The binder covered a surface of a Burkholderia GNAT-family acetyltransferase formed by several strands and the loops and helices around them. The starting design, an 88-residue minibinder, lay against it mainly through its fourth and fifth helices and its C-terminal tail. All structures were computer models, and the effects on binding were predicted from their interfaces, not measured.

Target sequence: MLVHQQSYSIVTVPVASVLPLRARILLDGDENASRFPCDDHDATLHLAARTSDGIVAVATICRQPFREFPPDGAWRLRGVAVEPLMQGHGVGTRLMHACIEHAQRQDARVVWCTARDSARGFYTALGFATSGTPLAIAARPDMVFHEMHLLLPGRA

Starting design: MSEESHPERVKNALEDYADEVGLENADEYFSEFYDEMKKFYGTDPKKYIDALEKVIEKIESALDGKKKEKFKKKADKLLLSELIDSDK

A model of the two together, with the target as the first chain:
Amino acid sequence: MLVHQQSYSIVTVPVASVLPLRARILLDGDENASRFPCDDHDATLHLAARTSDGIVAVATICRQPFREFPPDGAWRLRGVAVEPLMQGHGVGTRLMHACIEHAQRQDARVVWCTARDSARGFYTALGFATSGTPLAIAARPDMVFHEMHLLLPGRA
Amino acid sequence: MSEESHPERVKNALEDYADEVGLENADEYFSEFYDEMKKFYGTDPKKYIDALEKVIEKIESALDGKKKEKFKKKADKLLLSELIDSDK
């Protein structure tokens, strides 16, 4: 497959459309675990990168409180998953920009996430900064997560 | 549809997992750590996750054998899903 030649569009999709890739890439294929509590909230937006062969990347942005920010102004990136063969081609970056643009249209003050250690470079390149201390859970000692956030310009 | 807060949805999921393995009144096992979950949910992601992990451990302590293993499998995945925002 010549990745450079594969066209895609970024589209809004229902939650059902993001679950398969989310499960396969992030949660060892467990579709039940891939449903997040925020998925059905009215403010939540699910985006996909869609090719003629199907969906190759997904992301969700939802309103979720963060630190001292006004609750309506804090948005969280969730469930960002990109097909391995599409990685390194800017799909994830374009998807993130679309999520951030949505949050900006909703007057967001901050976009945040808990990024795996391996993903810190990706978020740093998008302008995110690390805050707090690393997070870990006993069930997955192989994983370390970093709280990261992107401050957005306020509207007056 | 749902008007439940995020910590309430997580608590309800854990109660459902406990019910599936026959543990009644799971709420008796985590009320103090559930208060911490509510307190930190919107203010400190690390402390929120720490409190959730303690709730799970408390319920696990009331179970043994295959019931504990079945509960732990689902609860650990829920905990991971609260943290994992991306593969990259």

Each candidate was compared with the parent sequence, meaning the best design up to that point. All mutations were in the binder, and target residues are identified as such.

The first candidate changed Glu53 to Lys and Leu80 to Ile. Both helical residues had rested on target Ile137, with Glu53 also hydrogen-bonding to the target's Ala138 backbone and Leu80 reaching its Leu27. The pair was predicted to weaken binding. Lys53 bonded to the target backbone at Ala136 instead, and Ile80 exchanged target Leu27 for Arg140, possibly a poorer partner for a nonpolar side chain.

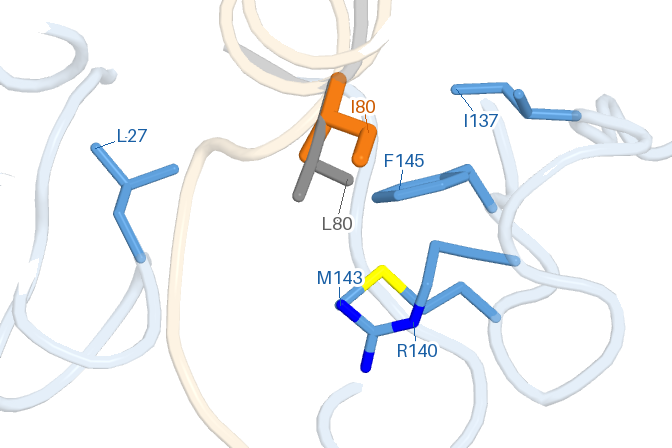
Leu80 to Ile near target Leu27, Ile137 and Arg140, with the old side chain gray, the new one orange and target residues blue. Dashes in these pictures mark polar contacts in a single prediction; a bond that most other predictions lack is treated as absent in the text.

Arg9 to Trp was paired with Lys77 to Val. Arg9, in the first helix, had packed against target Pro37 and bonded to its backbone, while Lys77 had formed a salt bridge with target Asp30 and touched Ala33. The predicted effect was positive, and this candidate became the parent sequence. Trp9 still lay on Pro37, and Val77 contacted target Leu27, Asp30 and Ala33. Nonpolar packing may have outweighed the lost polar bonds, though neither mutation was tested alone.

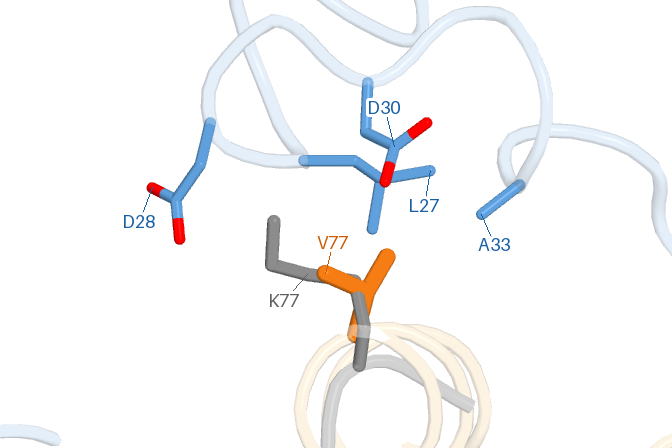
Lys77 to Val beside target Leu27, Asp30 and Ala33.

Next came Glu53 to Asp and Glu82 to Gln, at residues that had bonded to the target's Ala138 backbone and Arg76, respectively. A loss was predicted. Gln82 kept the bond to Arg76, which used its own backbone, but the shorter Asp53 hardly reached Ala138. Lost reach or the removal of a negative charge could have been responsible.

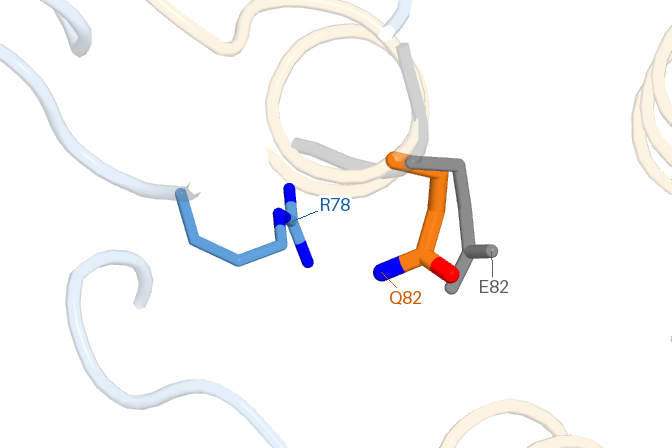
Glu82 to Gln beside target Arg78.

One candidate rewrote the tail with Asp85 to Gly, Ser86 to Arg, Asp87 to Ser and Lys88 to Arg. Asp85 had formed salt bridges with target Arg76 and Arg78 and hydrogen bonds with the nearby backbone. Ser86 had bonded to target Tyr123, Asp87 had paired with target Arg116, and Lys88 had made little contact. The predicted loss was large. No reliable bound arrangement emerged, plausibly because a tail stripped of acids no longer complemented the target's arginines.

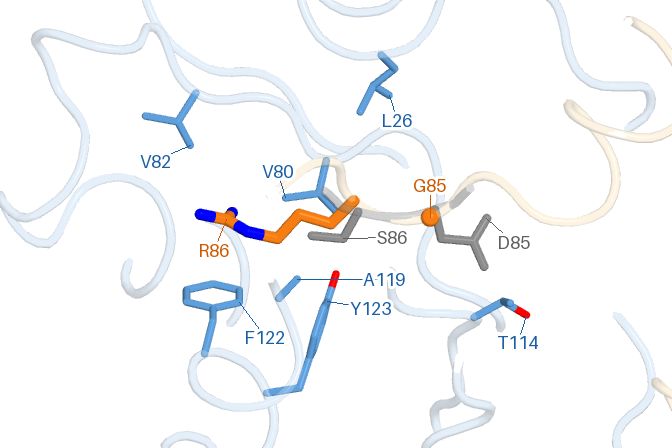
Asp85 to Gly and Ser86 to Arg near target Val80, Thr114 and Tyr123.

Glu82 to Arg and Asp85 to Glu altered the two acids facing target Arg76 and Arg78. Together they were predicted to weaken binding greatly. Glu85 retained both salt bridges but lost the backbone bonds to target Gly79 and Val80, and Arg82 lay close to the like-charged Arg78. Repulsion and a poorly seated tail probably both contributed.

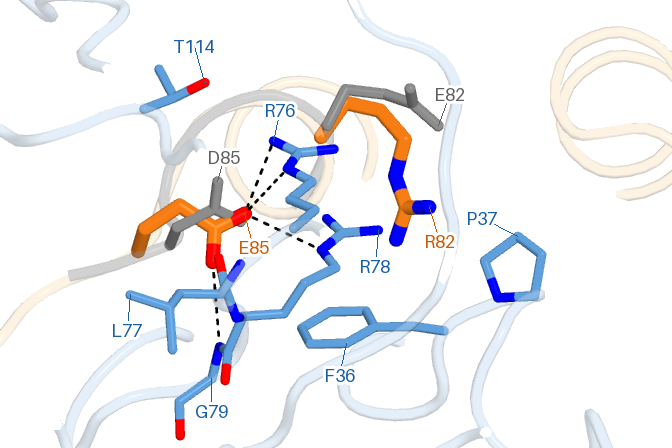
Asp85 to Glu and Glu82 to Arg around target Arg76, Arg78 and Gly79.

Tyr41 to Pro accompanied Glu82 to Gln. Tyr41, in a loop, had covered target Gln64 and Pro65 and hydrogen-bonded to the former; Glu82 had bonded to target Arg76. The predicted effect was negative. Gln82 preserved its backbone bond, whereas Pro41 only grazed the target loop, suggesting that the aromatic ring had supplied useful contact.

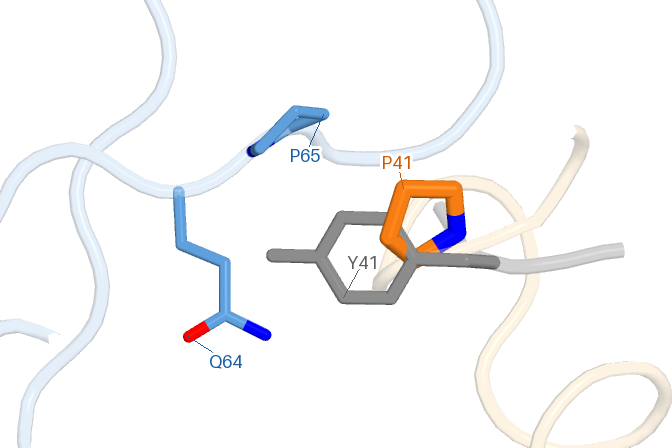
Tyr41 to Pro opposite target Gln64 and Pro65.

Leu83 to Phe and Ile84 to Val changed neighbors that shared target Phe145. Leu83 had also touched target Thr114 and Leu135, and Ile84 target Leu26 and Arg116. Binding was predicted to weaken. Phe83 added target Ile137, but the smaller Val84 lost Arg116, as did binder residues 86 and 87 in part, so the tail may have settled less snugly.

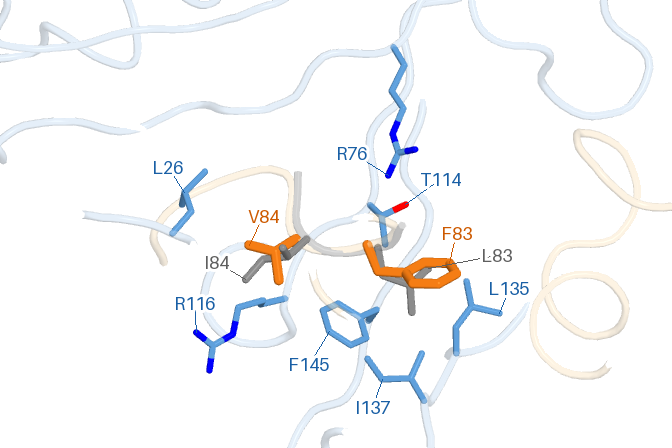
Leu83 to Phe and Ile84 to Val around target Leu26, Leu135 and Phe145.

Asp85 to Ser and Ser86 to Leu replaced the residues that had engaged the target's arginine pair and Tyr123, respectively. The result was a large predicted loss. Leu86 packed among target Val80, Ala119, Phe122 and Tyr123, and Ser85 kept some hydrogen bonds but neither salt bridge. The added nonpolar contact apparently could not replace the charge pairing.

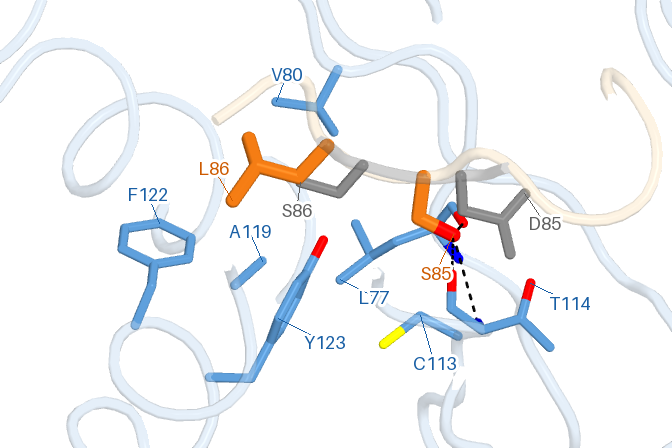
Asp85 to Ser and Ser86 to Leu near target Leu77, Phe122 and Tyr123.

Another candidate combined Glu53 to Val with Ile84 to Leu. Glu53 had bonded to the target's Ala138 backbone, and Ile84 had lain against target Leu26, Arg116 and Phe145. The predicted effect was strongly negative. The complex could not be modelled with confidence, leaving no contacts to explain the result, although a valine side chain cannot make that hydrogen bond.

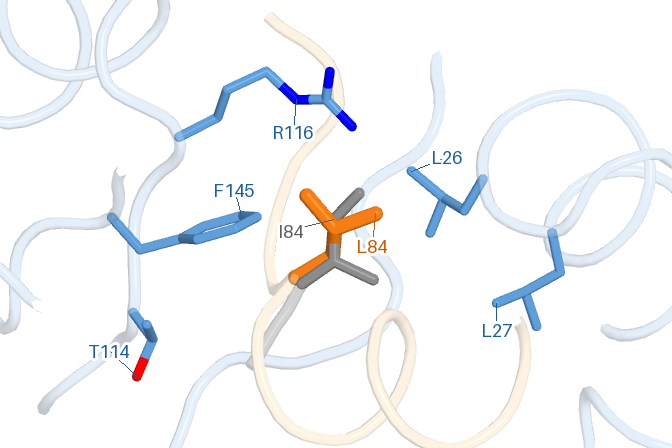
Ile84 to Leu among target Leu26, Arg116 and Phe145.

Glu53 to Leu, Asp76 to Glu, Val77 to Ala and Glu82 to Gln were introduced together. The original residues had contacted, in order, target Ala138, Ala139, the Leu27–Asp30–Ala33 patch and Arg76. A large loss was predicted. Leu53 packed against target Ile137 without a hydrogen bond, Glu76 shifted to target Arg140, Ala77 fell short of its patch, and Gln82 kept its bond. Several small deficits may have accumulated.

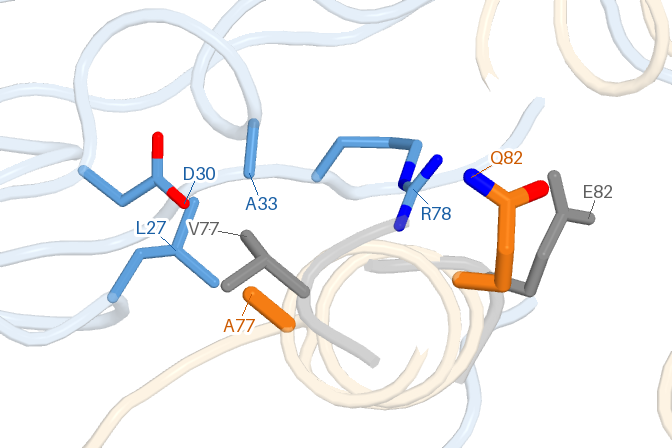
Val77 to Ala and Glu82 to Gln with target Leu27, Asp30, Ala33 and Arg78.

The following candidate carried Glu3 to Pro, Pro45 to Phe, Leu83 to Ile and Ser86 to Gly. Glu3 had lacked a stable contact, and Pro45, in the fourth helix, had touched only target Leu135. Leu83 had packed against target Thr114, Leu135 and Phe145, and Ser86 had bonded to target Arg116 and Tyr123. This set was predicted to strengthen binding and became the parent sequence. Phe45 spread over target Arg76, Trp112, Thr114 and Leu135, and Pro3 met target Pro65. Ile83 added target Ile137 and made backbone bonds to Arg76 and Thr114, while Gly86 made little contact. Broader packing was a likely cause, but no single mutation could be credited.

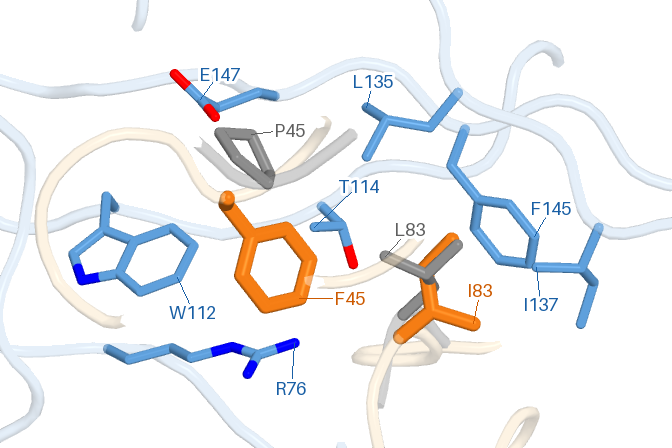
Leu83 to Ile and Pro45 to Phe against target Trp112, Leu135 and Phe145.

Phe45 to Met was then tested with Lys88 to Ser. Phe45 had spanned the target patch around Trp112, whereas the terminal Lys88 had only brushed target Ala119. The predicted effect was negative. Ser88 touched target Val82, but Met45 lost target Arg76 and Trp112, suggesting that a flexible chain covered this patch less well than a flat ring.

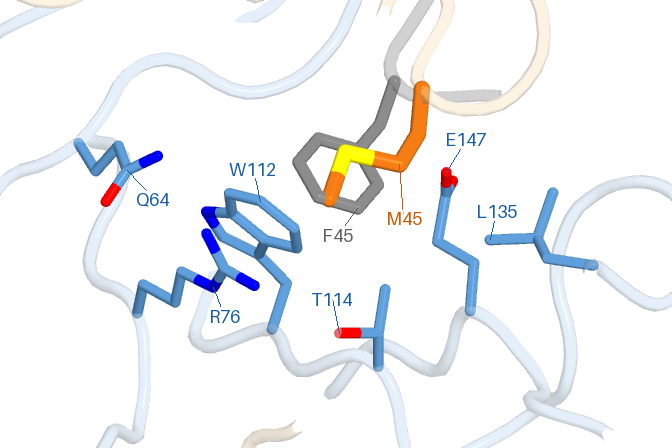
Phe45 to Met near target Arg76, Trp112 and Leu135.

A further candidate combined Glu4 to Val, Phe45 to Trp, Val77 to Ile and Lys88 to Tyr. Glu4 and Lys88 had made little or no contact, Val77 had touched target Asp30, and Phe45 had bridged target Trp112 and Leu135. It gave a predicted loss. Val4 stayed off the target, Ile77 added target Ala33, and Tyr88 reached target Val82 and Gln87. Trp45 lost target Thr114 and Leu135, perhaps because its larger ring sat differently.

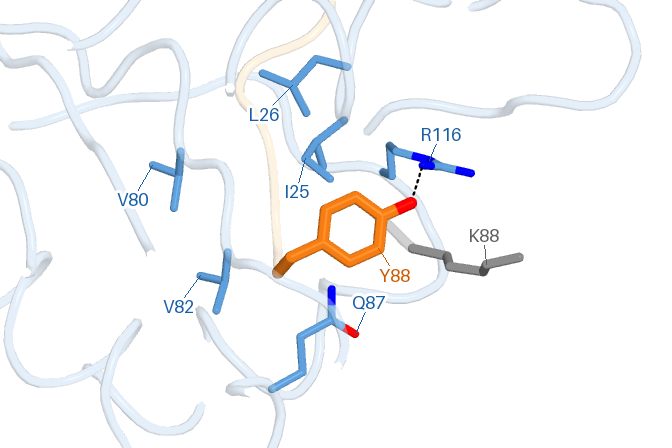
Lys88 to Tyr near target Val82 and Gln87, with the old binder overlaid on the new pose.

Phe45 to Ser and Asp85 to Lys replaced the ring on target Trp112 and the acid between target Arg76 and Arg78. Binding was predicted to weaken sharply. No dependable placement was found, consistent with losing aromatic packing while putting a positive charge beside arginines.

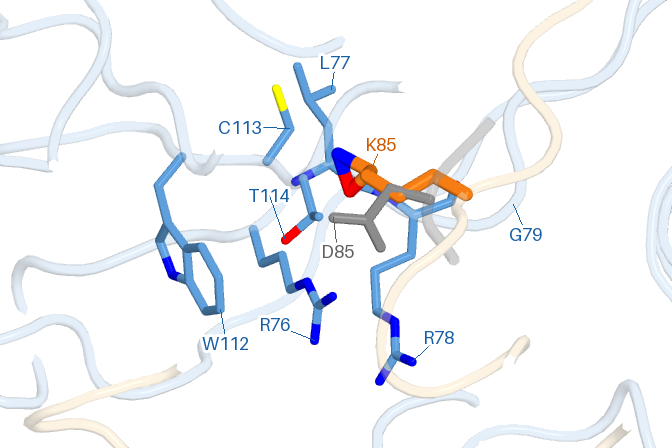
Asp85 to Lys beside target Arg76 and Arg78.

His6 to Tyr, Tyr41 to Thr, Leu80 to Met and Ile83 to Met came next. His6 had touched target Pro37, Tyr41 target Gln64 and Pro65, Leu80 target Leu27 and Ile137, and Ile83 the target patch around Phe145. The predicted loss was large. Tyr6 gained target His41 and Gln64, but Thr41 disengaged. Met80 moved to target Arg140, Met143 and Phe145, and Met83 lost the backbone bond to target Arg76. The new contacts apparently did not compensate for those surrendered.

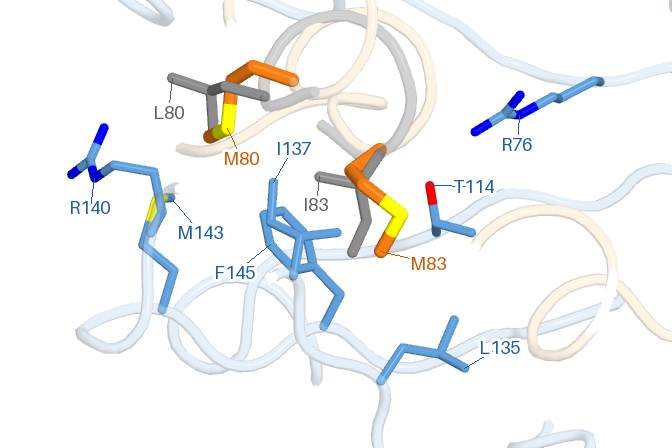
Ile83 to Met and Leu80 to Met near target Ile137, Met143 and Phe145.

Glu53 to Pro and Glu82 to Ile removed acids that had contacted target Ile137 and Ala138, and target Arg76, respectively. A loss was predicted. Ile82 made backbone bonds to target Arg76 and Arg78, but Pro53 had no lasting contact, and Phe45 lost part of its patch. Proline may also have disturbed the helix that carried both Phe45 and residue 53.

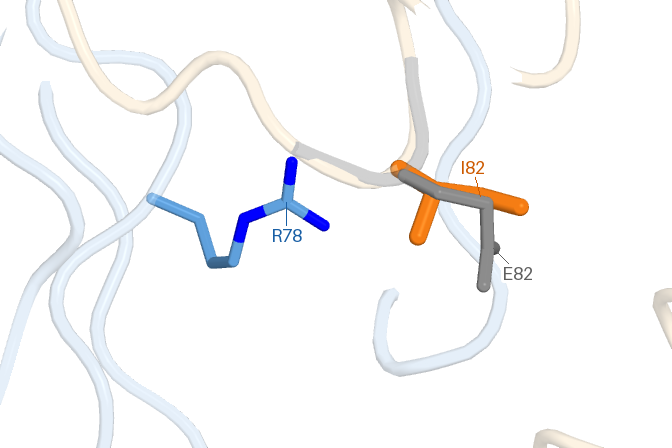
Glu82 to Ile next to target Arg78.

Leu80 to Ile, Glu82 to Asp, Ile84 to Leu and Asp87 to Glu were all conservative mutations. Leu80 had touched target Leu27 and Ile137, Glu82 target Arg76, Ile84 target Leu26 and Phe145, and Asp87 target Ile25 and Val80. Their combined predicted effect was strongly negative. Asp82 kept its bond, Leu84 broadened its packing, and Glu87 gained a salt bridge with target Arg116. However, Ile80 touched only target Arg140, and Asp85 packed less against the target's Arg76 and Leu77. These shifts only partly explained so large a loss.

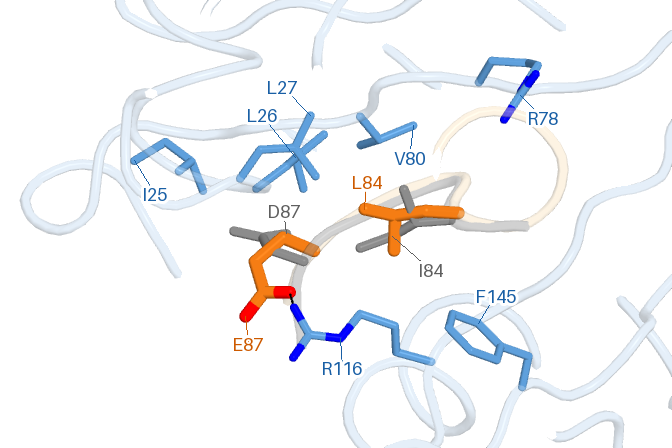
Ile84 to Leu and Asp87 to Glu among target Ile25, Leu26, Arg116 and Phe145.

Asp76 to Gln was paired with Asp85 to Glu. Asp76 had rested on target Ala139, and Asp85 had held target Arg76, Arg78 and the adjoining backbone. The pair was predicted to weaken binding. Gln76 kept its contact, but Glu85 lost both salt bridges and the bonds to target Gly79 and Val80. As with the earlier Glu85, the extra methylene appeared to fit poorly.

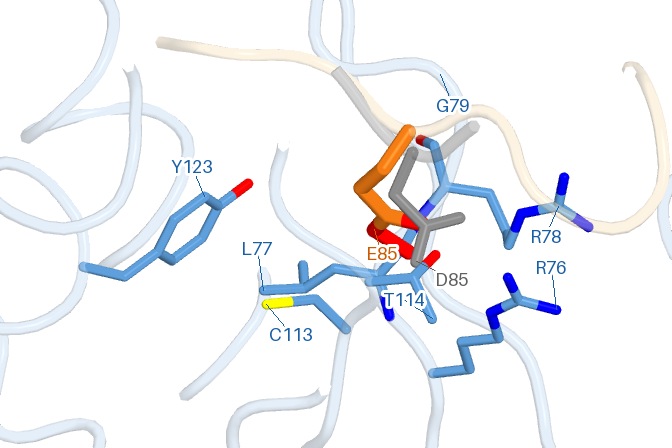
Asp85 to Glu near target Arg76, Arg78 and Gly79.

The best design overall carried Glu3 to Pro, Arg9 to Trp, Pro45 to Phe, Lys77 to Val, Leu83 to Ile and Ser86 to Gly. Its interface was modelled with confidence, and it was predicted to bind more strongly than the starting design.

Final design: MSPESHPEWVKNALEDYADEVGLENADEYFSEFYDEMKKFYGTDFKKYIDALEKVIEKIESALDGKKKEKFKKKADVLLLSEIIDGDK

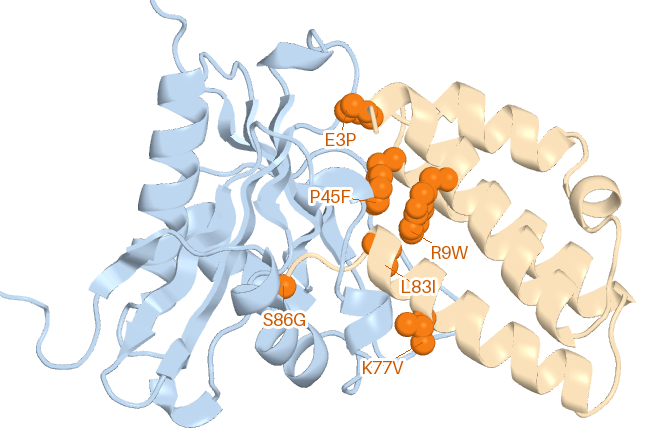
The final complex, with the target pale blue, the binder pale orange and side chains differing from the start as orange spheres.

For this target, the predictions favored a short acid at binder position 85, paired with target Arg76 and Arg78 and bonded to the nearby backbone. They favored nonpolar Leu80, Ile83 and Ile84 against the target's Leu26, Leu27, Leu135, Ile137 and Phe145, with Phe45 covering target Trp112. Toward the edges, they favored Tyr41 on target Gln64 and Pro65, Glu53 reaching the target's Ala138 backbone, and the combination of Trp9 and Val77.

The predictions disfavored lengthening, neutralizing or reversing the acid at position 85, placing positive charge near the target's arginine pair, and moving residue 80 off target Leu27. Every candidate that replaced Glu53, Glu82 or Phe45 also gave a predicted loss. Because mutations always came in groups, these preferences remained inferences about individual positions.